A nanobody against a Fibrobacter cytoplasmic protein

The target was a cytoplasmic protein from an unclassified Fibrobacter, possibly a single domain of it. Its binding site spanned helices and loops and offered a mixture of acidic, polar and aromatic side chains.

Target sequence: MTILLYMNFDELHKLSFKNRGVLSTATQCGCFYCKRLFAPSEITEWTDDGEETALCPYCSIDSVIPNLDNTLNAELLETMNQKFF

Starting nanobody: QVQLVESGGGLVQAGGSLRLSCAASRSHLVSYTVGWYRQAPGKQRELVADITIKGITNYADSVKGRFTIARDNAKNTAYLQMNSLKPEDTAVYYCNADRPYREGENLWGQGTQVTVSS

Modelled complex:
Amino acid sequence: MTILLYMNFDELHKLSFKNRGVLSTATQCGCFYCKRLFAPSEITEWTDDGEETALCPYCSIDSVIPNLDNTLNAELLETMNQKFF
Amino acid sequence: QVQLVESGGGLVQAGGSLRLSCAASRSHLVSYTVGWYRQAPGKQRELVADITIKGITNYADSVKGRFTIARDNAKNTAYLQMNSLKPEDTAVYYCNADRPYREGENLWGQGTQVTVSS
């Protein structure tokens, strides 16, 4: 279980910005403000110039990150919430 | 390019009220800490009030109990309700939006003049 110990939370946070491309290939994502997991297909609103950054479909905060390598879960979202909010 | 537009300023007599609005045209304001700052002639710009994403508010001592900051996420707008205005509140008022932990994401409006006459 050492792979999670090498994940940089700042790098994960950066995946919440200008993430339309990454989210187009993901099958799951989550919001670290409201801590919900959901399918990227539920995202209907985007922000920033060029509409490149996802808004959470449940809380509207631009804190959506993709599930990469099955590392995204409720515990990770809780940790991200505590660090960045 | 200006992403924040302030409105609602003007001339008002002491004891009166004004409501300032800050509308965002290109940014989703719900994801920002929004603040109001003011600058009187010959003075440094000072924080008046701010409101975080979670709705936590902070006020300068000089305006506590008289001013209220609020946001309306459905209208993508933040407000500063200014009551019991004093001549000392005369200044240009600026809206600021800052994204926590995203360096360089700090937006300013052009300001709106508030003049309180005695």
């Amino acid at each position: 279980m050492t792979i999670l110990l090498y994940m940089n939370f700042d790098e994960l946070h950066k995946l919440s910005f200008k993430n339309r491309g990454v989210l187009s290939t993901a099958t799951q994502c989550g919001c670290f403000y409201c801590k919900r997991l959901f399918a990227p297909s539920e995202i209907t609103e985007w922000t920033d110039d060029g509409e490149e950054t996802a808004l959470c479909p449940y809380c509207s905060i631009d804190s959506v990150i993709p599930n990469l390598d099955n590392t995204l879960n409720a515990e990770l979202l809780e940790t991200m919430n505590q660090k960045f909010f | 390019q200006v992403q924040l537009v302030e409105s609602g300023g003007g001339l008002v007599q002491a004891g009166g009220s004004l409501r300032l609005s800050c509308a965002a045209s290109r940014s989703h304001l719900v994801s920002y800490t929004v603040g109001w700052y003011r600058q009187a002639p010959g003075k440094q710009r000072e924080l008046v009030a701010d409101i975080t994403i979670k709705g936590i508010t902070n006020y300068a001592d000089s305006v506590k109990g008289r001013f209220t900051i609020a946001r309306d996420n459905a209208k993508n707008t933040a407000y500063l309700q200014m009551n019991s205005l004093k001549p000392e509140d005369t200044a240009v008022y600026y809206c600021n939006a800052d994204r926590p932990y995203r360096e360089g994401e700090n937006l300013w409006g052009q300001g709106t003049q508030v003049t309180v006459s005695s």

All structures were predicted, and effects on binding were computed from those models rather than measured. Residues are numbered sequentially along each chain, not by an antibody scheme.

At the start, all three binding loops touched the target. In CDR1, R26 formed a salt bridge with target D49, H28 and V30 lay against the target's L55, S60 and I61 patch, and S31 hydrogen-bonded to target D62. In CDR2, I53 and K54 rested on target Y33 and F85. In CDR3, R99 and R102 paired with target D62, Y101 leaned on target F84, and E105 sat near target D48. This nanobody was the first working design, to be replaced whenever a variant did better.

With S to N at position 31 and I to D at position 53 in place, predicted binding fell. The serine had bonded to both the backbone and side chain of target D62, while the isoleucine had covered target Y33 and F85. No reliable pose emerged, but a carboxylate would suit that aromatic surface poorly, and asparagine may have been too large.

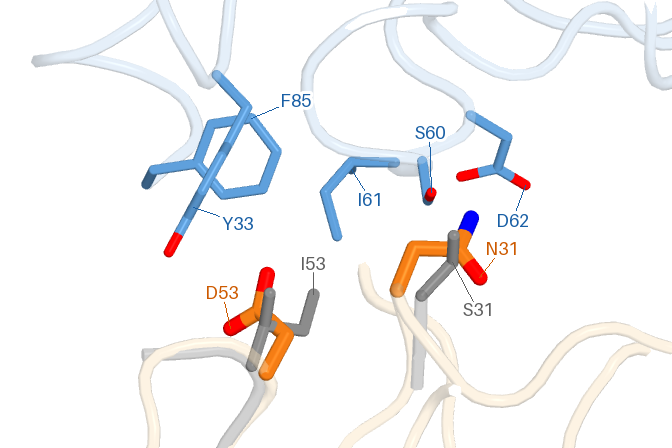
S to N at position 31 and I to D at position 53 on the earlier pose, with old side chains gray, new ones orange and target residues, including Y33, D62 and F85, blue. Dashes in these pictures mark polar contacts in a single prediction; the text follows the consensus of the predictions, so the two can differ.

Carrying Y to F at position 101 and E to A at position 105, the nanobody was predicted to bind better than the working design. Phenylalanine kept the contact with target F84, and its backbone gained a hydrogen bond to target H13. Alanine made no lasting contact but removed a negative charge near target D48, plausibly easing repulsion. Both mutations were carried forward.

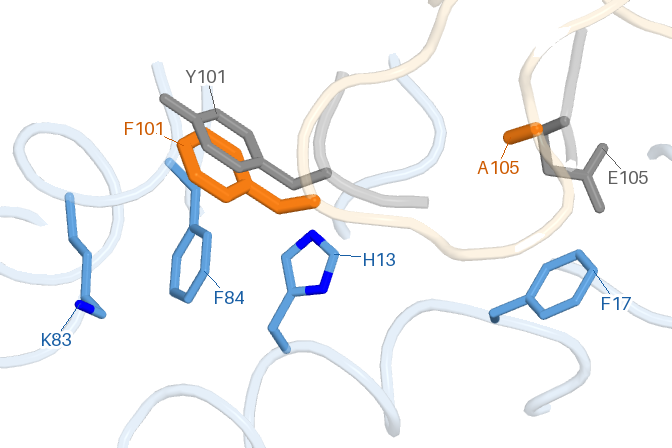
Y to F at position 101 and E to A at position 105, with target H13, F17 and F84.

The modelled grip of the design with F to S at position 101 and R to Q at position 102 loosened sharply, and its placement was uncertain. Serine lacked the ring that had met target F84. Neutral glutamine could not reproduce the salt bridge to target D62 made by the arginine, which had also engaged target S16 and F17.

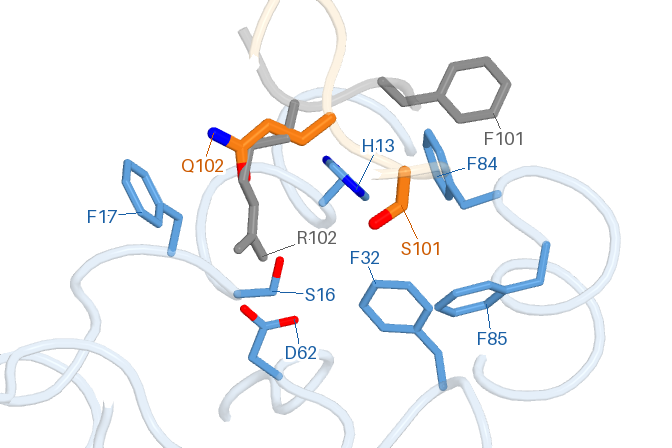
F to S at position 101 and R to Q at position 102 on the earlier pose, with target F17, D62 and F84.

A design combining S to L at position 31, D to E at position 98 and F to Y at position 101 lost predicted affinity. Leucine could not make serine's side-chain bonds to target D62, tyrosine reversed an accepted mutation, and position 98 had held no stable contact. Without a dependable pose, the cause stayed open.

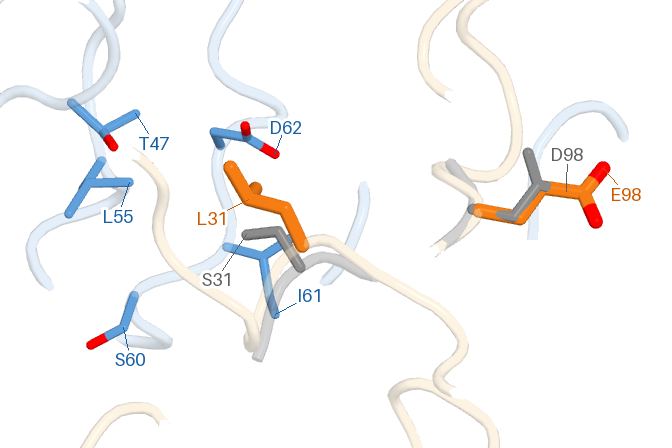
S to L at position 31 and D to E at position 98 on the earlier pose, with target S60, I61 and D62.

With R to K at position 26 and R to L at position 102, computed binding fell. The nanobody shifted, and the lysine paired with target E45 and D48 instead of D49. Leucine lay against target H13, K14 and F17 but gave up arginine's bonds to target S16 and D62, suggesting that nonpolar contact was an inadequate replacement.

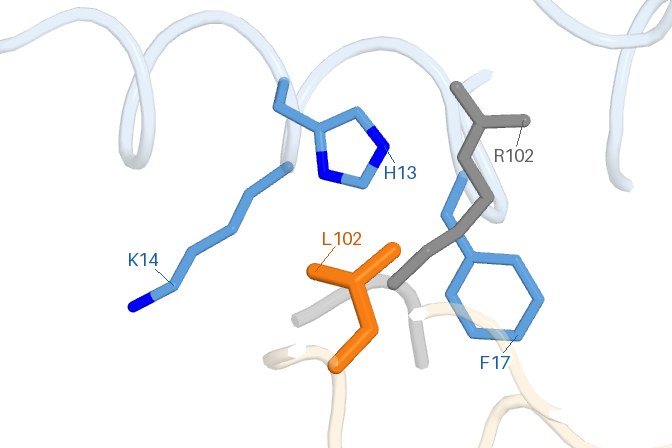
R to L at position 102, the old binder overlaid on the new pose, with target H13, K14 and F17.

Carrying S to R at position 31 and R to M at position 102, the nanobody was expected to bind worse than the working design. Both original residues had bonded to target D62. The complex could not be modelled with confidence, but methionine lacked the positive charge, and a bulky arginine in CDR1 apparently did not compensate.

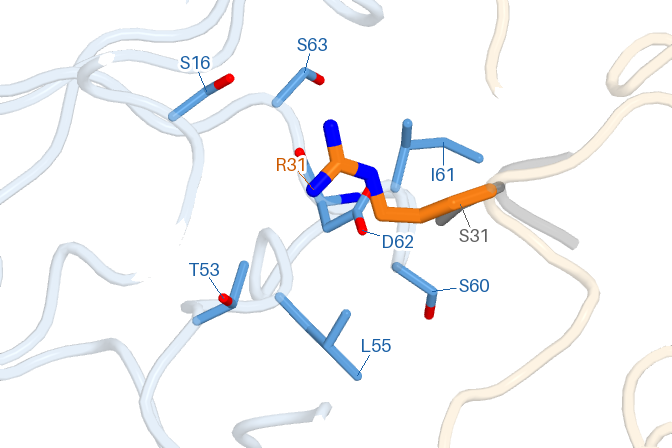
S to R at position 31 on the earlier pose, with target S60, I61 and D62.

The predicted grip of the design with L to I at position 29 and S to L at position 31 loosened greatly, leaving no trustworthy pose. Binder L29 had made no regular contact, though it may have shaped the loop. Leucine again replaced a small residue beside target D62, so crowding was a plausible contributor.

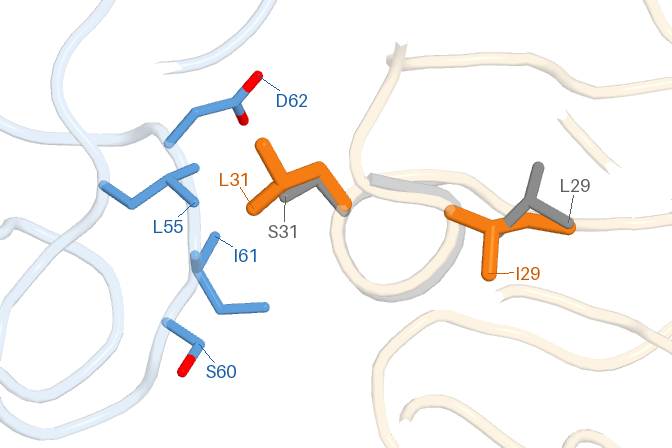
L to I at position 29 and S to L at position 31 on the earlier pose, with target L55, I61 and D62.

A design with S to G at position 31, I to Y at position 53 and D to G at position 98 gained predicted affinity. The pose shifted: binder G31 only grazed target F84 and F85, the tyrosine settled on target F84 instead of Y33 and F85, and binder G98 had no steady partner. Binder H28 left target L55 to lie against S60 and I61. Serine's bonds to target D62 were thus dispensable here, suggesting that small size mattered more at position 31. All three mutations were kept, their separate contributions unknown.

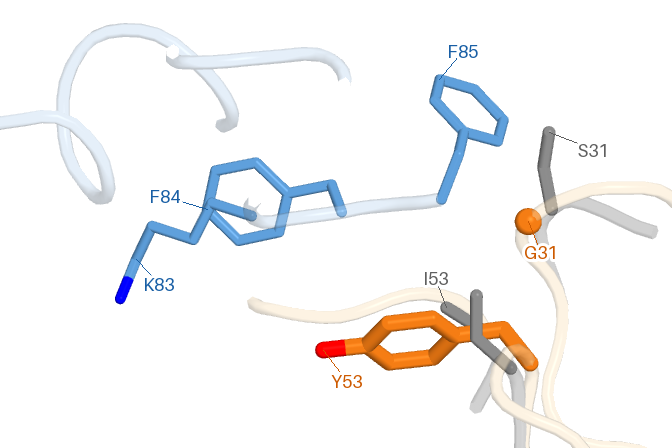
S to G at position 31 and I to Y at position 53, the old binder overlaid on the new pose, with target K83, F84 and F85.

With S to T at position 27, R to I at position 99 and P to E at position 100, predicted binding fell steeply. Binder S27 had no regular partner, but the arginine had bonded to target D62 and S63, and the proline had rested on target H13. Although the new arrangement was uncertain, losing a positive charge and adding a negative one near an aspartate probably hurt.

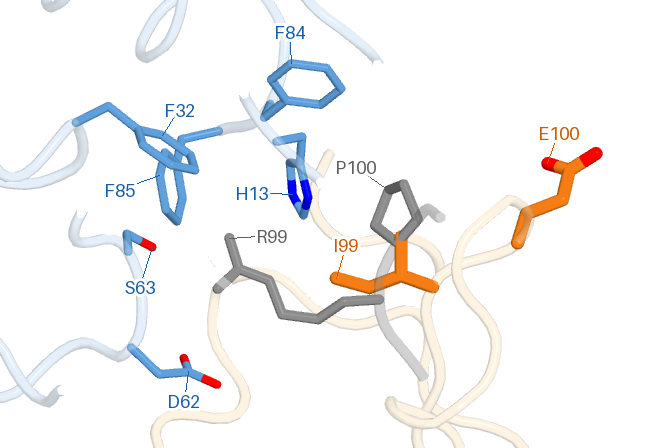
R to I at position 99 and P to E at position 100 on the earlier pose, with target H13, D62 and S63.

Carrying K to W at position 54 and R to H at position 99, the nanobody was predicted to bind far worse and found no convincing pose. The lysine had hydrogen-bonded to the target backbone at Q82 and F85, a role awkward for bulky tryptophan. Histidine, shorter than arginine and mostly neutral, was unlikely to sustain the salt bridge to target D62.

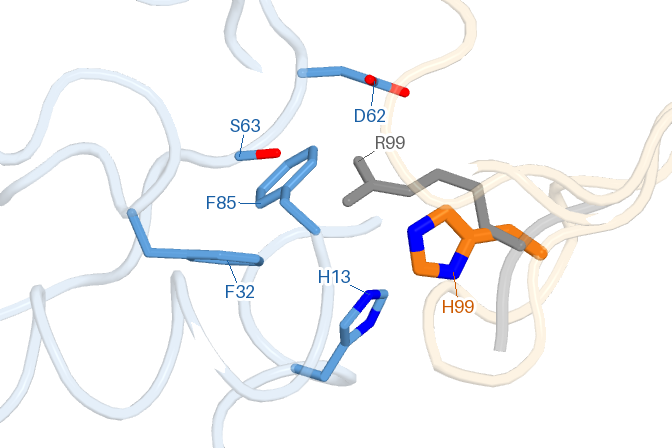
R to H at position 99 on the earlier pose, with target H13, D62 and S63.

The computed grip of the design with K to Q at position 54 and R to Y at position 99 loosened drastically. Its contacts could not be assigned reliably. Both replacements could donate hydrogen bonds, but neither was charged, which suggested that polarity alone did not satisfy target D62, the chain end at F85, or both.

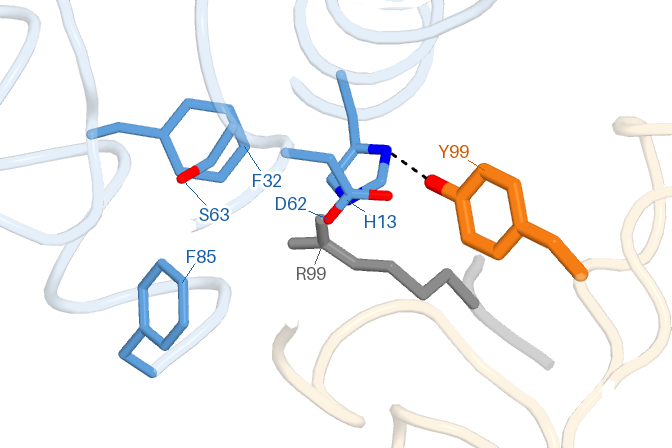
R to Y at position 99, with target H13, D62 and S63.

Modelled against the target, a design with G to N at position 55 and N to D at position 58 showed a gain in affinity. Neither CDR2 position touched the target consistently before or after, so the contacts did not explain the result. Both mutations entered the working design.

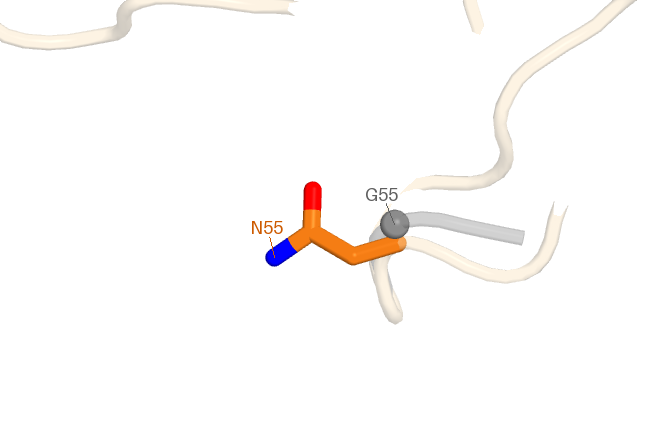
G to N at position 55, with no target residue close enough to be drawn.

With R to Y at position 99 and F to S at position 101, expected binding dropped far below that of the working design. The arginine had bonded to target H13, D62 and S63, and the phenylalanine had nestled among target D10, H13, K14 and F84. No credible pose remained, plausibly because a charge pair and a broad packing surface vanished together.

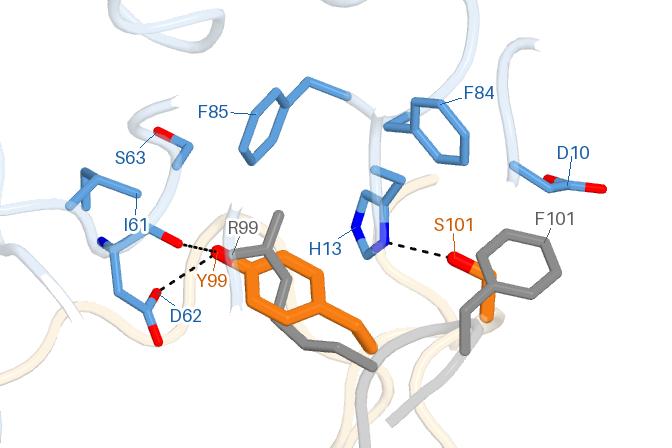
R to Y at position 99 and F to S at position 101, with target H13, D62 and F84.

Carrying F to V at position 101 and R to K at position 102, the nanobody bound worse in the prediction. Valine still reached target D10, H13 and F84, but not K14. Lysine merely brushed target K14, abandoning S16, F17 and D62, and binder R99 and P100 also lost hydrogen bonding. Position 102 seemed to need arginine's flat, branched guanidinium group as well as its charge.

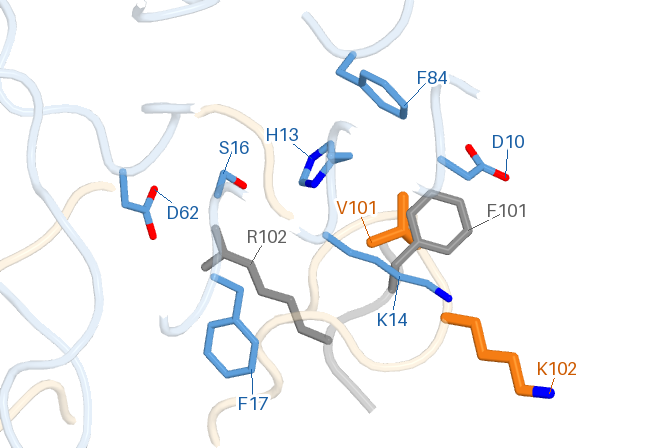
F to V at position 101 and R to K at position 102, with target K14, S16, D62 and F84.

The predicted grip of the design with Y to T at position 32 and T to E at position 52 tightened. Tyrosine's hydrogen bond to target D62 disappeared, and neither new residue engaged the target steadily. Binder R102 gained a bond to the backbone of target S16, while binder R99 packed against target D62, keeping its salt bridge but shedding other contacts. This mixed exchange offered no clear explanation. Both mutations were retained.

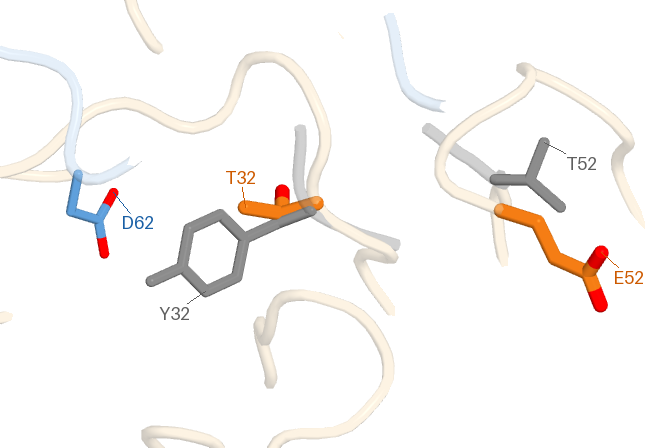
Y to T at position 32 and T to E at position 52, with target D62.

A design with Y to L at position 53, R to F at position 99 and R to S at position 102 suffered a large loss of predicted affinity and could not be placed securely. It lacked the tyrosine ring that had rested on target F84 and both arginines that had paired with target D62, probably leaving that aspartate without a countercharge.

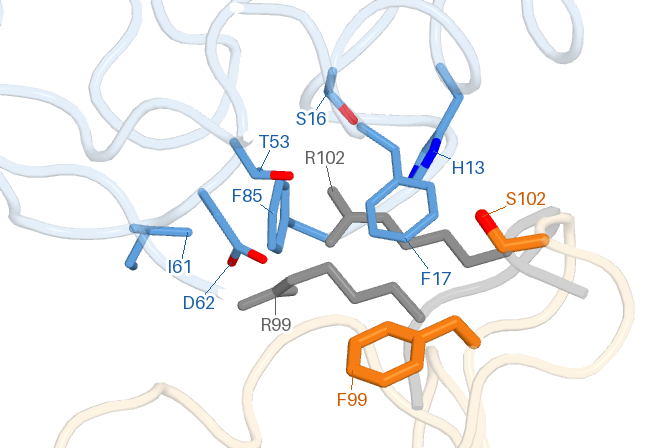
R to F at position 99 and R to S at position 102 on the earlier pose, with target S16, F17 and D62.

With H to T at position 28 and F to N at position 101, computed binding fell heavily. Threonine kept contact with target I61 but lost S60. Asparagine hydrogen-bonded to target D10 and touched K14, but no longer covered target H13 and F84. Binder P100 gained contacts with those two residues, which apparently could not offset the lost packing.

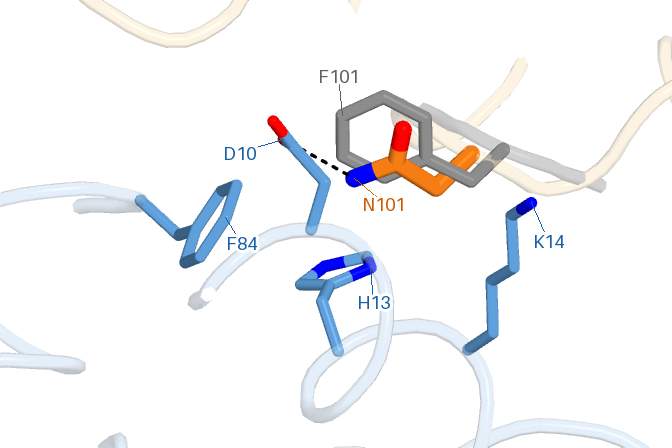
F to N at position 101, with target D10, H13, K14 and F84.

Carrying P to R at position 100 and F to R at position 101, the nanobody was expected to bind far worse than the working design. Rings that had lain against target H13 gave way to flexible cations. The pose was unresolved, but a floppier loop and repulsion from target K14 were possible causes.

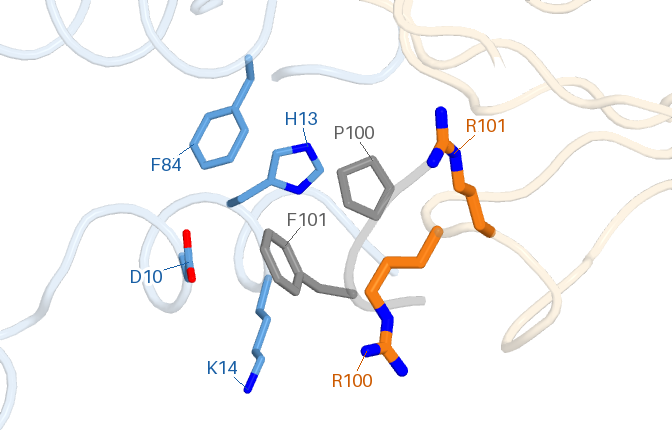
P to R at position 100 and F to R at position 101 on the earlier pose, with target H13, K14 and F84.

The modelled grip of the design with Y to K at position 53 and F to H at position 101 loosened greatly, with no well-defined complex. Both original rings had leaned on target F84, and a charged lysine and a smaller, polar imidazole probably made poorer partners for it.

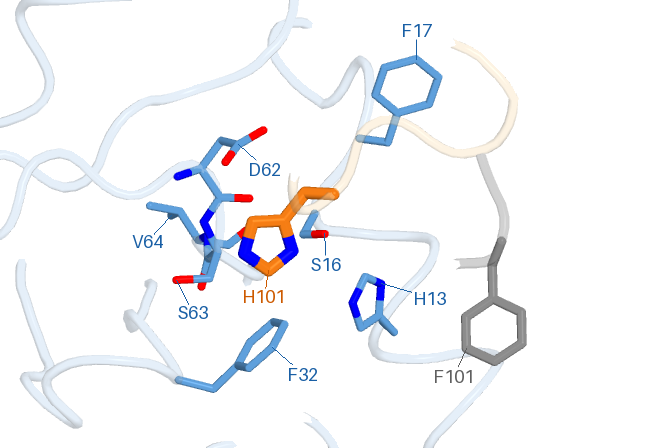
F to H at position 101 on the earlier pose, with target H13, S16, F17 and D62.

The best design overall was therefore the one completed by Y to T at position 32 and T to E at position 52. It also carried the earlier replacements G31, Y53, N55, D58, G98, F101 and A105. Its interface was modelled with confidence, and it was predicted to bind far better than the starting nanobody.

Final nanobody: QVQLVESGGGLVQAGGSLRLSCAASRSHLVGTTVGWYRQAPGKQRELVADIEYKNITDYADSVKGRFTIARDNAKNTAYLQMNSLKPEDTAVYYCNAGRPFREGANLWGQGTQVTVSS

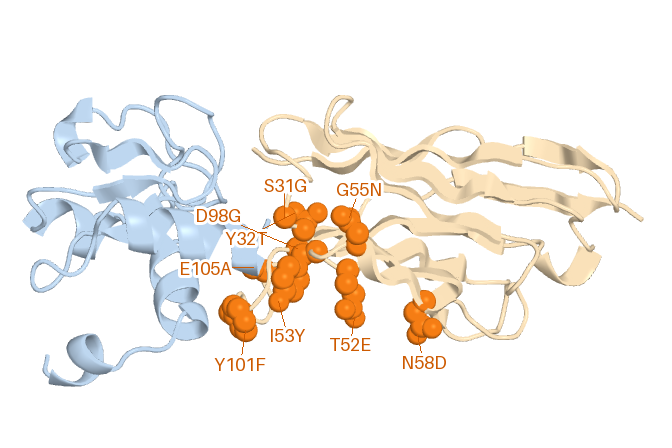
The final complex, with the target pale blue, the binder pale orange and side chains that differ from the start as orange spheres.

The predictions favored an interface centered on CDR3. Arginines at positions 99 and 102 paired with target D62, the latter also bonding to target S16 and lying against F17. Between them, binder P100 met target H13, and a nonpolar aromatic ring at position 101 fitted among target D10, H13, K14 and F84. Around this core, binder H28 covered target S60 and I61, binder V30 met target Y33, I61 and F85, and binder Y53 rested on target F84. Binder K54 bonded to the backbone of target Q82, and a small, neutral alanine at position 105 touched target F17.

The models disfavored designs that replaced either CDR3 arginine, even with lysine at position 102, or that put a smaller or more polar residue at position 101, anything larger than serine at position 31, or a charge at position 53. Because mutations always came in groups, these preferences were inferences about individual positions. Taken together, the predictions favored arginines directed at target D62, rings against target H13 and F84, and little bulk at binder position 31.